Biochemist: The target is a type II toxin-antitoxin system RelE family toxin from Eggerthellaceae.

Target sequence: MGFKLQLEKNFVKHYRKLTAVERGMVDDKLRILARDPWHPSLRTKRIQGTGEFEVSVNMDIRMAIVFEGDKLIIMLDIDHHDKLLRRRSSR

Starting binder: ELSPKERIKLIEKFLEILESDDDEDEGGSVTIVIDPEDPDGFRFLMHLLATDPEELEELLREERRRERR

Predicted structure:
């Protein structure tokens, strides 16, 4: 089952600040995510206390997502682990 | 695949996102939907995301020129 991805403004803004190598890794993970959000390489897990999920790009970079039905994933944000968690988990 | 007019609209949308005067963190006012199952369209869109605003403006002028010819 495939998903379309909706990129939010903060995701776009922070994606652009990544290095070219990091952006390439993100692109690879986005293709996997759209086909199978639960693929083991993504390490997808719920962000406690929210309806959002954290997805791993590499050892450091994380994406925050939310599912909109069974056909769309909203890409809320992306950043290095510490910054992303501070922004998303303080709720 | 994206038509020439759709590519132009996407570039204009990216410029709006990137050249916003405010540092407001409110998402959702301008969003982009992509389909990674289309590898050429996906590559194009992700390339646009990584392109500087000055280069996007040049690309936009180039696309508009091609549309007119």
């Amino acid at each position: 089952m495939g998903f379309k991805l909706q990129l939010e403004k903060n995701f776009v803004k922070h994606y652009r600040k990544l290095t070219a190598v990091e952006r390439g890794m993100v692109d690879d993970k986005l293709r996997i995510l759209a086909r199978d959000p639960w693929h083991p390489s993504l390490r997808t897990k719920r962000i406690q206390g929210t309806g959002e999920f954290e997805v791993s790009v590499n050892m450091d970079i994380r994406m925050a997502i939310v599912f909109e039905g069974d056909k769309l994933i909203i890409m809320l944000d992306i950043d290095h682990h510490d910054k992303l968690l501070r922004r998303r988990s303080s709720r | 695949e994206l038509s020439p007019k759709e590519r132009i609209k996407l570039i204009e949308k990216f410029l709006e996102i990137l050249e916003s005067d405010d540092d407001e963190d409110e998402g959702g006012s301008v969003t982009i939907v992509i389909d990674p199952e289309d590898p050429d369209g996906f590559r194009f869109l992700m390339h646009l995301l990584a392109t500087d605003p000055e280069e996007l403006e040049e690309l936009l002028r180039e696309e508009r020129r091609r549309e007119r010819r």

Structural biologist: Every structure and outcome here is a model's prediction of the interface, with no laboratory measurement behind it.

Biochemist: The first mutant combines P36->H, F42->W and T51->S in the binder. How does it compare?

Structural biologist: It is about level by the score, so the starting design remains the reference. In a binder loop, P36 rests against target L5, R31 and A34, whereas histidine meets R35. In helix 2, tryptophan keeps phenylalanine's contacts with target L30 and R31 but loses D27. Serine preserves the backbone hydrogen bond to target R16. A new salt bridge from binder D23 to target K13 may offset the lost packing.

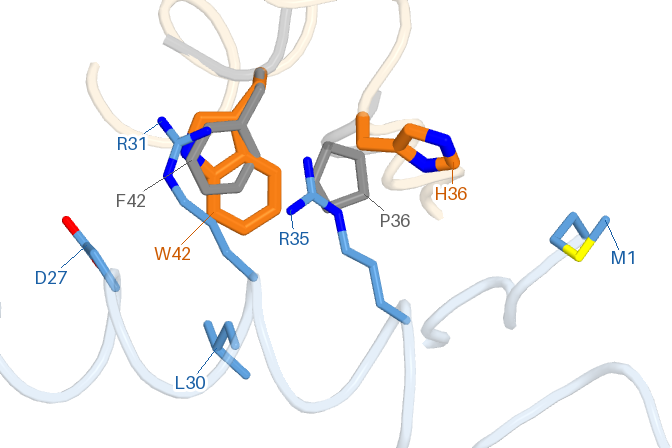
P36->H and F42->W near target D27, L30, R31 and R35, with the old binder laid onto the new pose, old side chains gray, new ones orange and target residues blue. In every panel, a dashed line is a polar contact in that particular model; the text counts only contacts that most of the models share.

Biochemist: What about L49->A, in helix 2?

Structural biologist: It is predicted to bind better and becomes the reference. Leucine touches target V12 and Y15 and makes a backbone hydrogen bond to R16. Alanine keeps only Y15, while binder I17 gains target K9. A smaller side chain may let the helices settle more comfortably, though the contacts alone don't explain the gain.

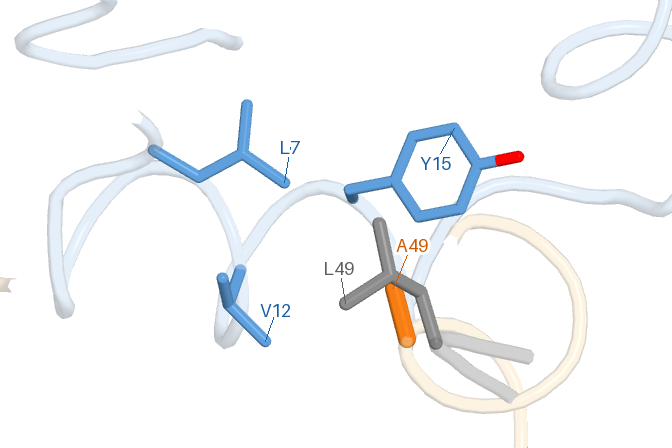
L49->A beside target L7, V12 and Y15.

Biochemist: And V30->Y, in the loop before the binder's strand?

Structural biologist: It is strongly disfavored by the calculation. Valine has no lasting contact with the target, yet with tyrosine the model cannot place the binder reliably. Perhaps the large ring crowds the approach to the neighboring strand or changes the loop's shape.

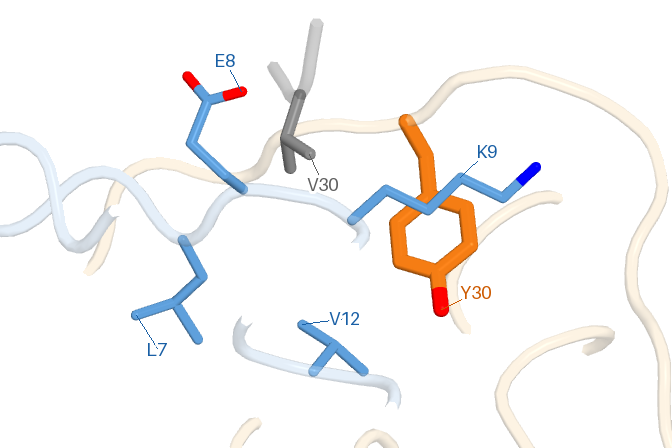
V30->Y with target L7, E8, K9 and V12.

Biochemist: What does K13->S do in the binder's first helix?

Structural biologist: Predicted binding is essentially unchanged, and the reference stays. Neither lysine nor serine engages the target consistently, so this positive charge appears dispensable. Binder I34 loses its contact with target L7 at no evident cost.

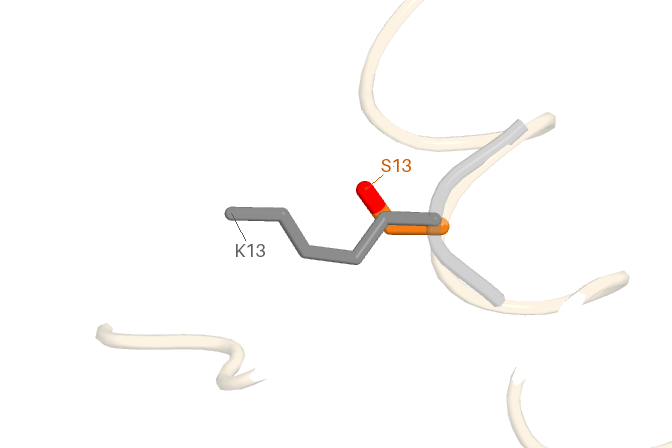
K13->S in the binder, with no target residue close enough to draw.

Biochemist: Suppose D21->N, A50->F and P53->G come together.

Structural biologist: That mutant is expected to be a weaker binder. At the end of helix 2, phenylalanine keeps alanine's contact with target R23 and adds A20. The other edits remove glancing contacts, from binder D21 to target K9 and binder P53 to target R16. Binder helix 1 gains some contacts, but binder I34 and M46 lose target L7 and L30. The ring might disturb the fit, or glycine might loosen helix 3; these effects can't be separated.

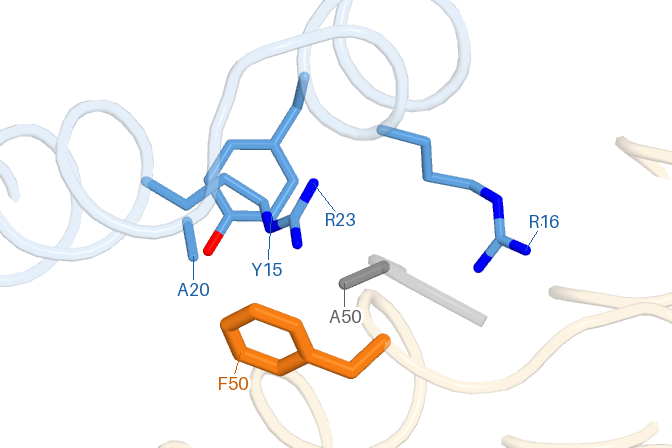
A50->F among target Y15, R16, A20 and R23.

Biochemist: How does F14->W fare in helix 1?

Structural biologist: It is predicted to bind far worse. Phenylalanine lies against target V12, a nonpolar pairing, and with tryptophan no trustworthy arrangement of the complex emerges. I infer that the site has room for a phenyl ring but not for the broader indole.

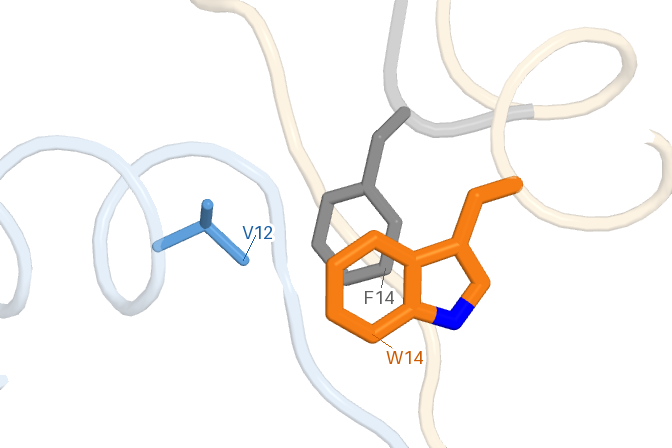
F14->W near target V12, with the mutant laid onto the earlier design's pose.

Biochemist: What happens with F42->Q?

Structural biologist: It is inferior by the score. Phenylalanine covers target D27, L30 and R31; even charged residues offer nonpolar carbons for a ring to lean on. Glutamine exchanges that packing for a hydrogen bond to the backbone of target D27, and binder P36 loses target L5. Since tryptophan was tolerated in the first mutant, a broad hydrophobic face seems to be what suits this position.

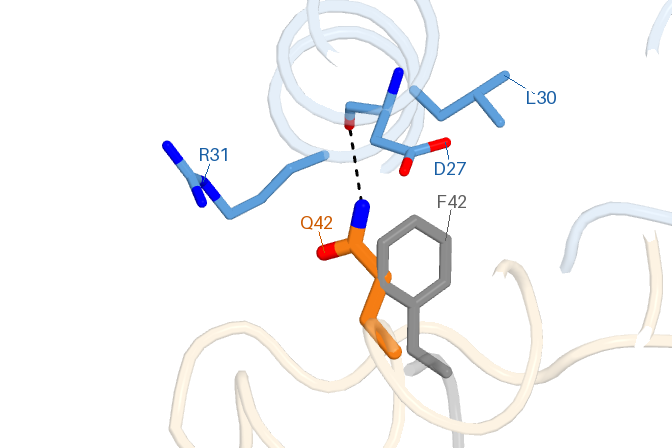
F42->Q facing target D27, L30 and R31.

Biochemist: Take I32->Y, M46->L and P53->V as a set.

Structural biologist: The set is disfavored by the calculation. Tyrosine retains the strand's backbone hydrogen bond with target L7, and valine grazes target R16 as proline does. In helix 2, methionine reaches target Y15, D27 and L30, but leucine meets only D27. Binder F42 also loses target D27. The shorter, branched leucine may fill this space less well, although no mutant tests it alone.

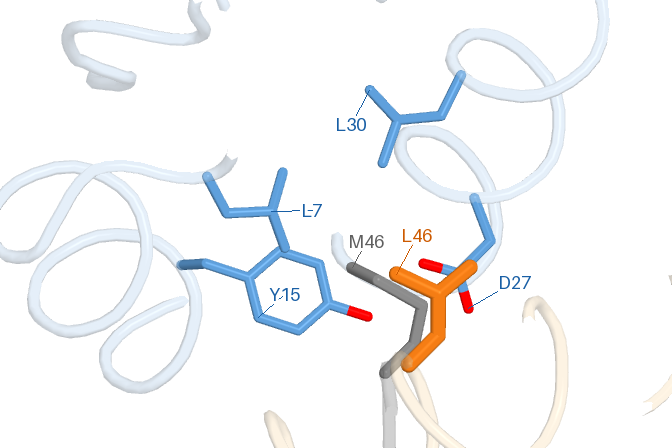
M46->L with target L7, Y15, D27 and L30.

Biochemist: And I17->W, S20->I and V30->Y?

Structural biologist: This is expected to be a much weaker binder, and the model finds no dependable docking. In the reference, helix 1 meets target K9 through packing by I17 and a backbone hydrogen bond from S20, while binder V30 makes no regular contact. V30->Y had a similar effect alone, so we learn little about the other edits.

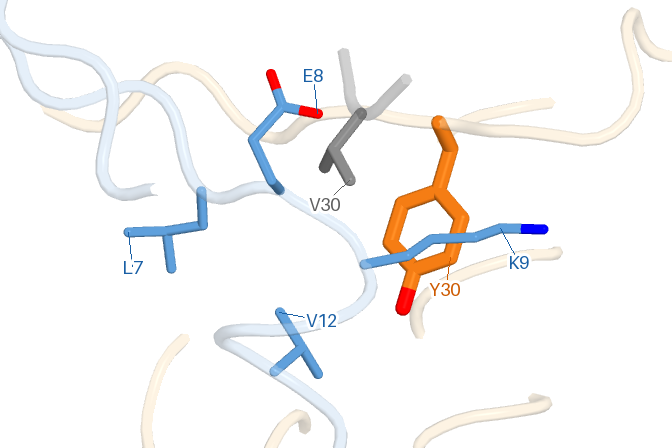
V30->Y near target L7, E8, K9 and V12.

Biochemist: What comes of D21->I, I32->V and E37->L?

Structural biologist: They are favored by the calculation and carry forward in a new reference. Both acidic loop residues only skim the target. Isoleucine at 21 now lies against target K9 and K13, plausibly along their hydrocarbon stems, and leucine at 37 reaches target A34. In the strand, valine keeps the backbone hydrogen bond with target L7 and adds packing there. Binder A49 also regains its backbone bond to target R16. Added nonpolar contact could explain the gain, but the credit belongs to the set.

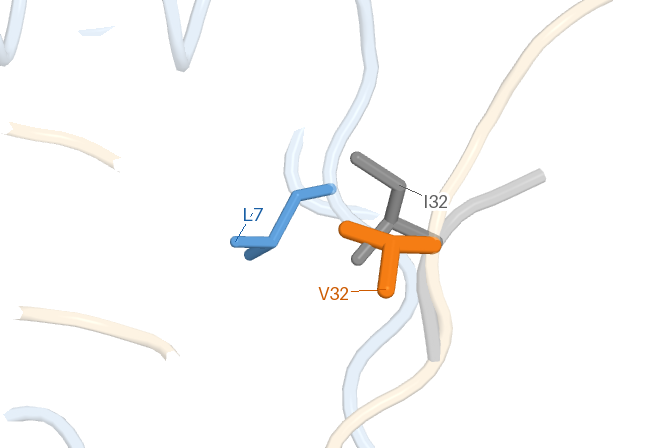
I32->V beside target L7.

Biochemist: What is the outcome of L18->E, in helix 1?

Structural biologist: It is far inferior by the score. Leucine leans on target R16, and although glutamate could in principle form a salt bridge with arginine, it makes no stable target contact. The binder shifts, with F14 and I17 leaving target V12 and I21 leaving target K9. A nonpolar side chain here probably helps seat the whole helix.

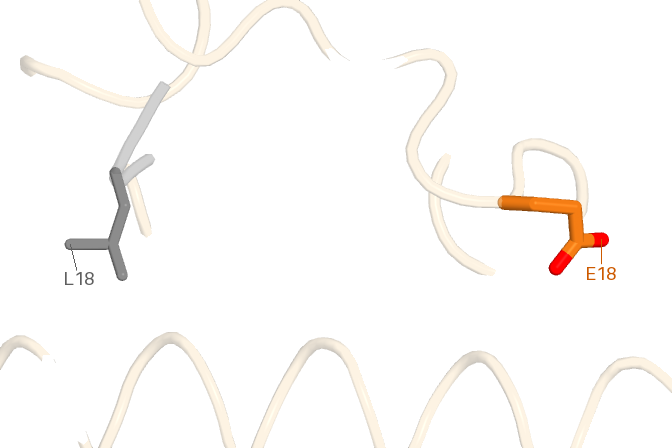
L18->E, with the old binder laid onto the new pose and no target residue close enough to draw.

Biochemist: And I17->M, in the same helix?

Structural biologist: It is expected to be a stronger binder and takes over as the reference. Isoleucine by now touches just target V12, whereas methionine spans V12 and K9. Its longer, flexible chain seems suited to bridging them, even though binder V32 gives up its packing against target L7.

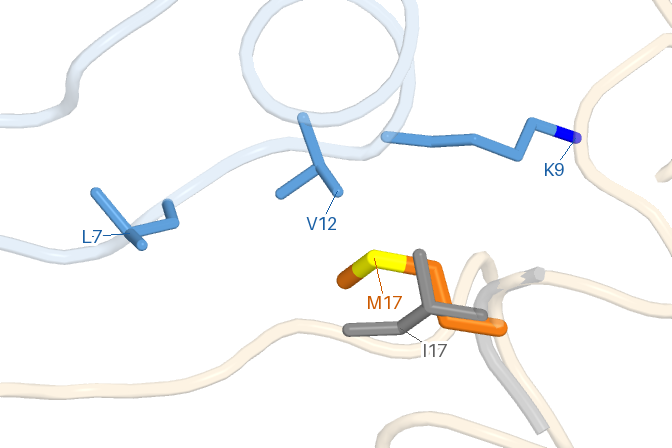
I17->M with target L7, K9 and V12.

Biochemist: How about G27->D, T31->S and I34->V?

Structural biologist: This mutant is superior by the score and becomes the reference. Binder position 27 makes no sustained contact before or after. Serine, just ahead of the strand, keeps threonine's contacts with target Q6 and E8 and adds a hydrogen bond to Q6. Valine preserves the backbone bond with target L5 and the packing against L5 and L7, while binder M46 loses target L30. The new hydrogen bond may help, but no edit is isolated.

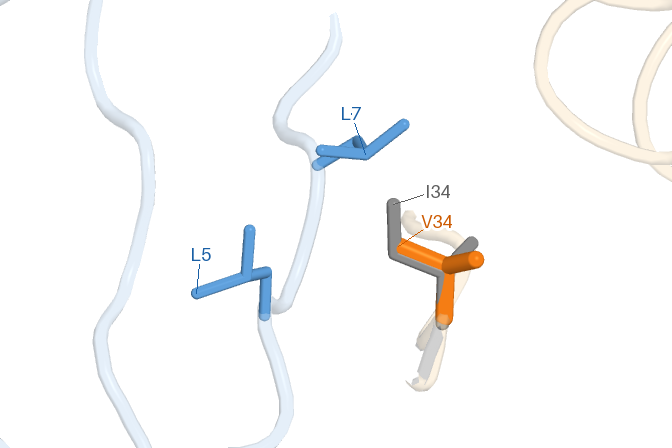
I34->V against target L5 and L7.

Biochemist: What do the loop edits D22->E, G28->K and T51->L give?

Structural biologist: They are predicted to bind about equally well, so the reference stands. Glutamate loses aspartate's salt bridge with target K13, and binder D52 loses its own with target R16. Lysine adds a backbone hydrogen bond to target K9 where glycine had none, and binder D25 and V30 also engage K9, perhaps compensating. Leucine keeps the bond to target R16, which uses the binder's backbone and needs no hydroxyl.

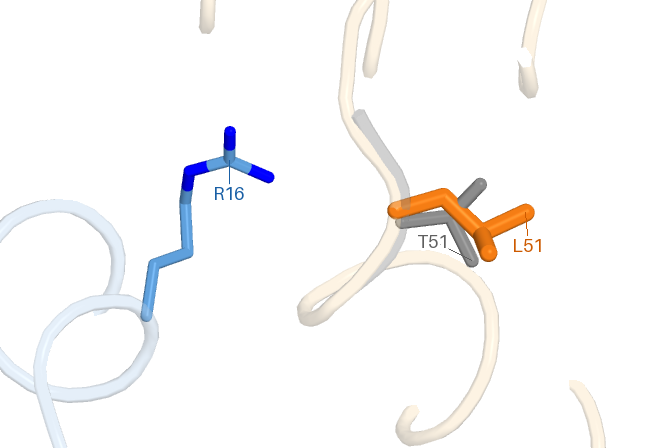
T51->L beside target R16.

Biochemist: Does R64->E, in helix 3, matter?

Structural biologist: The calculation shows no real preference, and the reference is kept. Neither side chain holds a contact with the target, which probably explains why reversing the charge has so little effect.

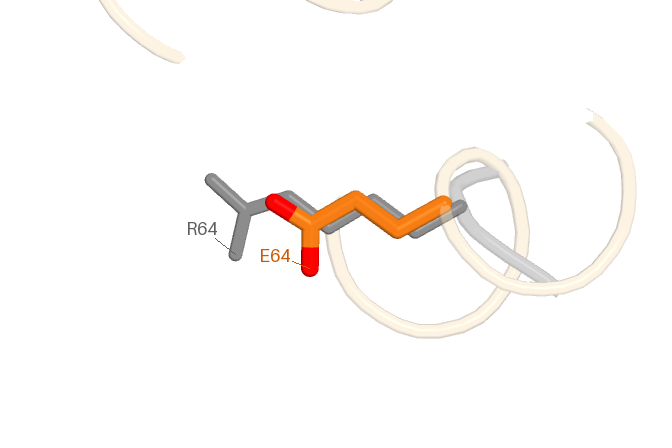
R64->E, with no target residue close enough to draw.

Biochemist: And E19->K, P36->A and T51->L together?

Structural biologist: They are roughly even by the score and aren't carried forward. Binder position 19 stays out of contact, and leucine again maintains the backbone bond to target R16. Proline touches target L5, L30, R31 and A34, while alanine retains only R31. Binder V33 loses target K4, but binder M46 recovers target L30, which may soften these losses.

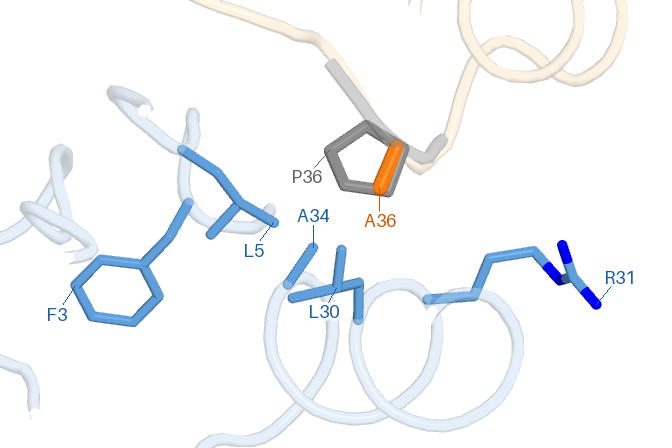
P36->A with target F3, L5, L30, R31 and A34.

Biochemist: What about L15->Y in the binder's helix 1?

Structural biologist: It is predicted to bind worse. Neither residue has a persistent target contact, yet binder A49 and T51 lose their backbone bonds to target R16, and binder S31 loses target E8. The effect looks indirect: the ring may alter how the binder's helices fit together.

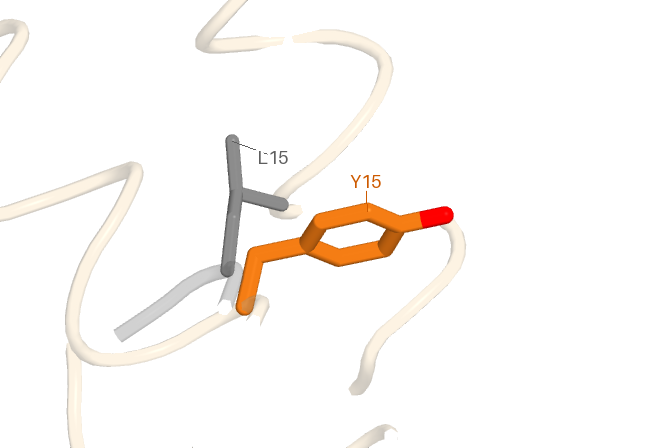
L15->Y in the binder, with no target residue close enough to draw.

Biochemist: How do L18->V, T51->L and D52->P compare?

Structural biologist: They are disfavored by the calculation. Valine still touches target R16, and leucine at 51 keeps the backbone bond to it. Proline replaces aspartate's salt bridge to R16 with a faint contact, and binder A49 loses its bond there too. That salt bridge disappeared earlier without a net penalty, so proline's backbone constraint or valine's smaller size may contribute.

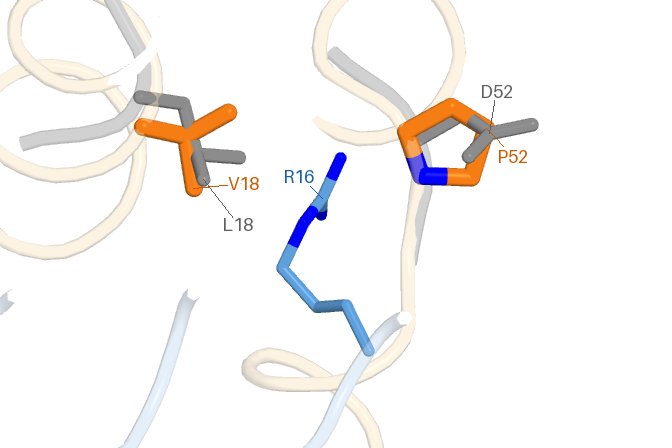
L18->V and D52->P around target R16.

Biochemist: Which design is best overall?

Structural biologist: The one carrying L49->A, D21->I, I32->V, E37->L, I17->M, G27->D, T31->S and I34->V. It is predicted to bind far better than the start, with a confidently modelled interface.

Final sequence: ELSPKERIKLIEKFLEMLESIDDEDEDGSVSVVVDPLDPDGFRFLMHLAATDPEELEELLREERRRERR

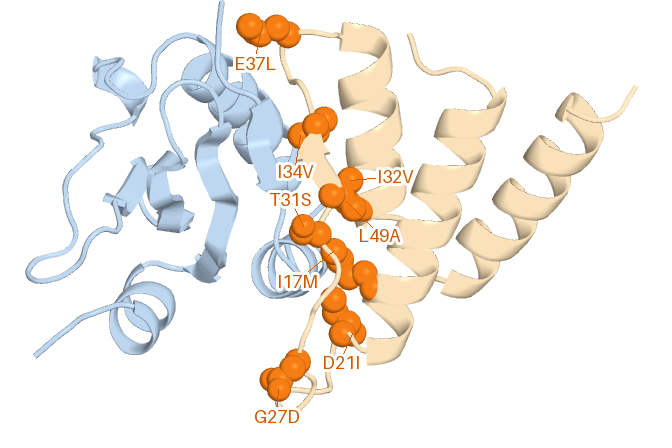
The final complex, with the target pale blue, the binder pale orange and side chains that differ from the start as orange spheres.

Biochemist: So what does this target want from a binder?

Structural biologist: The predictions favor a strand that pairs with the target's backbone at L5 and L7, with valines at binder positions 32 and 34 and a serine at 31 bonding to target Q6. They favor nonpolar side chains at binder F14, M17, L18 and I21, against target K9, V12, K13 and R16. In helix 2, they prefer an aromatic at 42 against target D27, L30 and R31, probably methionine at 46, and a small alanine at 49 beside target Y15. Backbone bonds from binder A49 and T51 and a salt bridge from binder D52 surround target R16.

Binder positions 13, 19, 36, 51 and 64 appear more forgiving. The predictions argue against tryptophan at 14, glutamate at 18, glutamine at 42, and tyrosine at 15 or 30, where extra bulk seems costly even though the original residues make no firm contact with the target.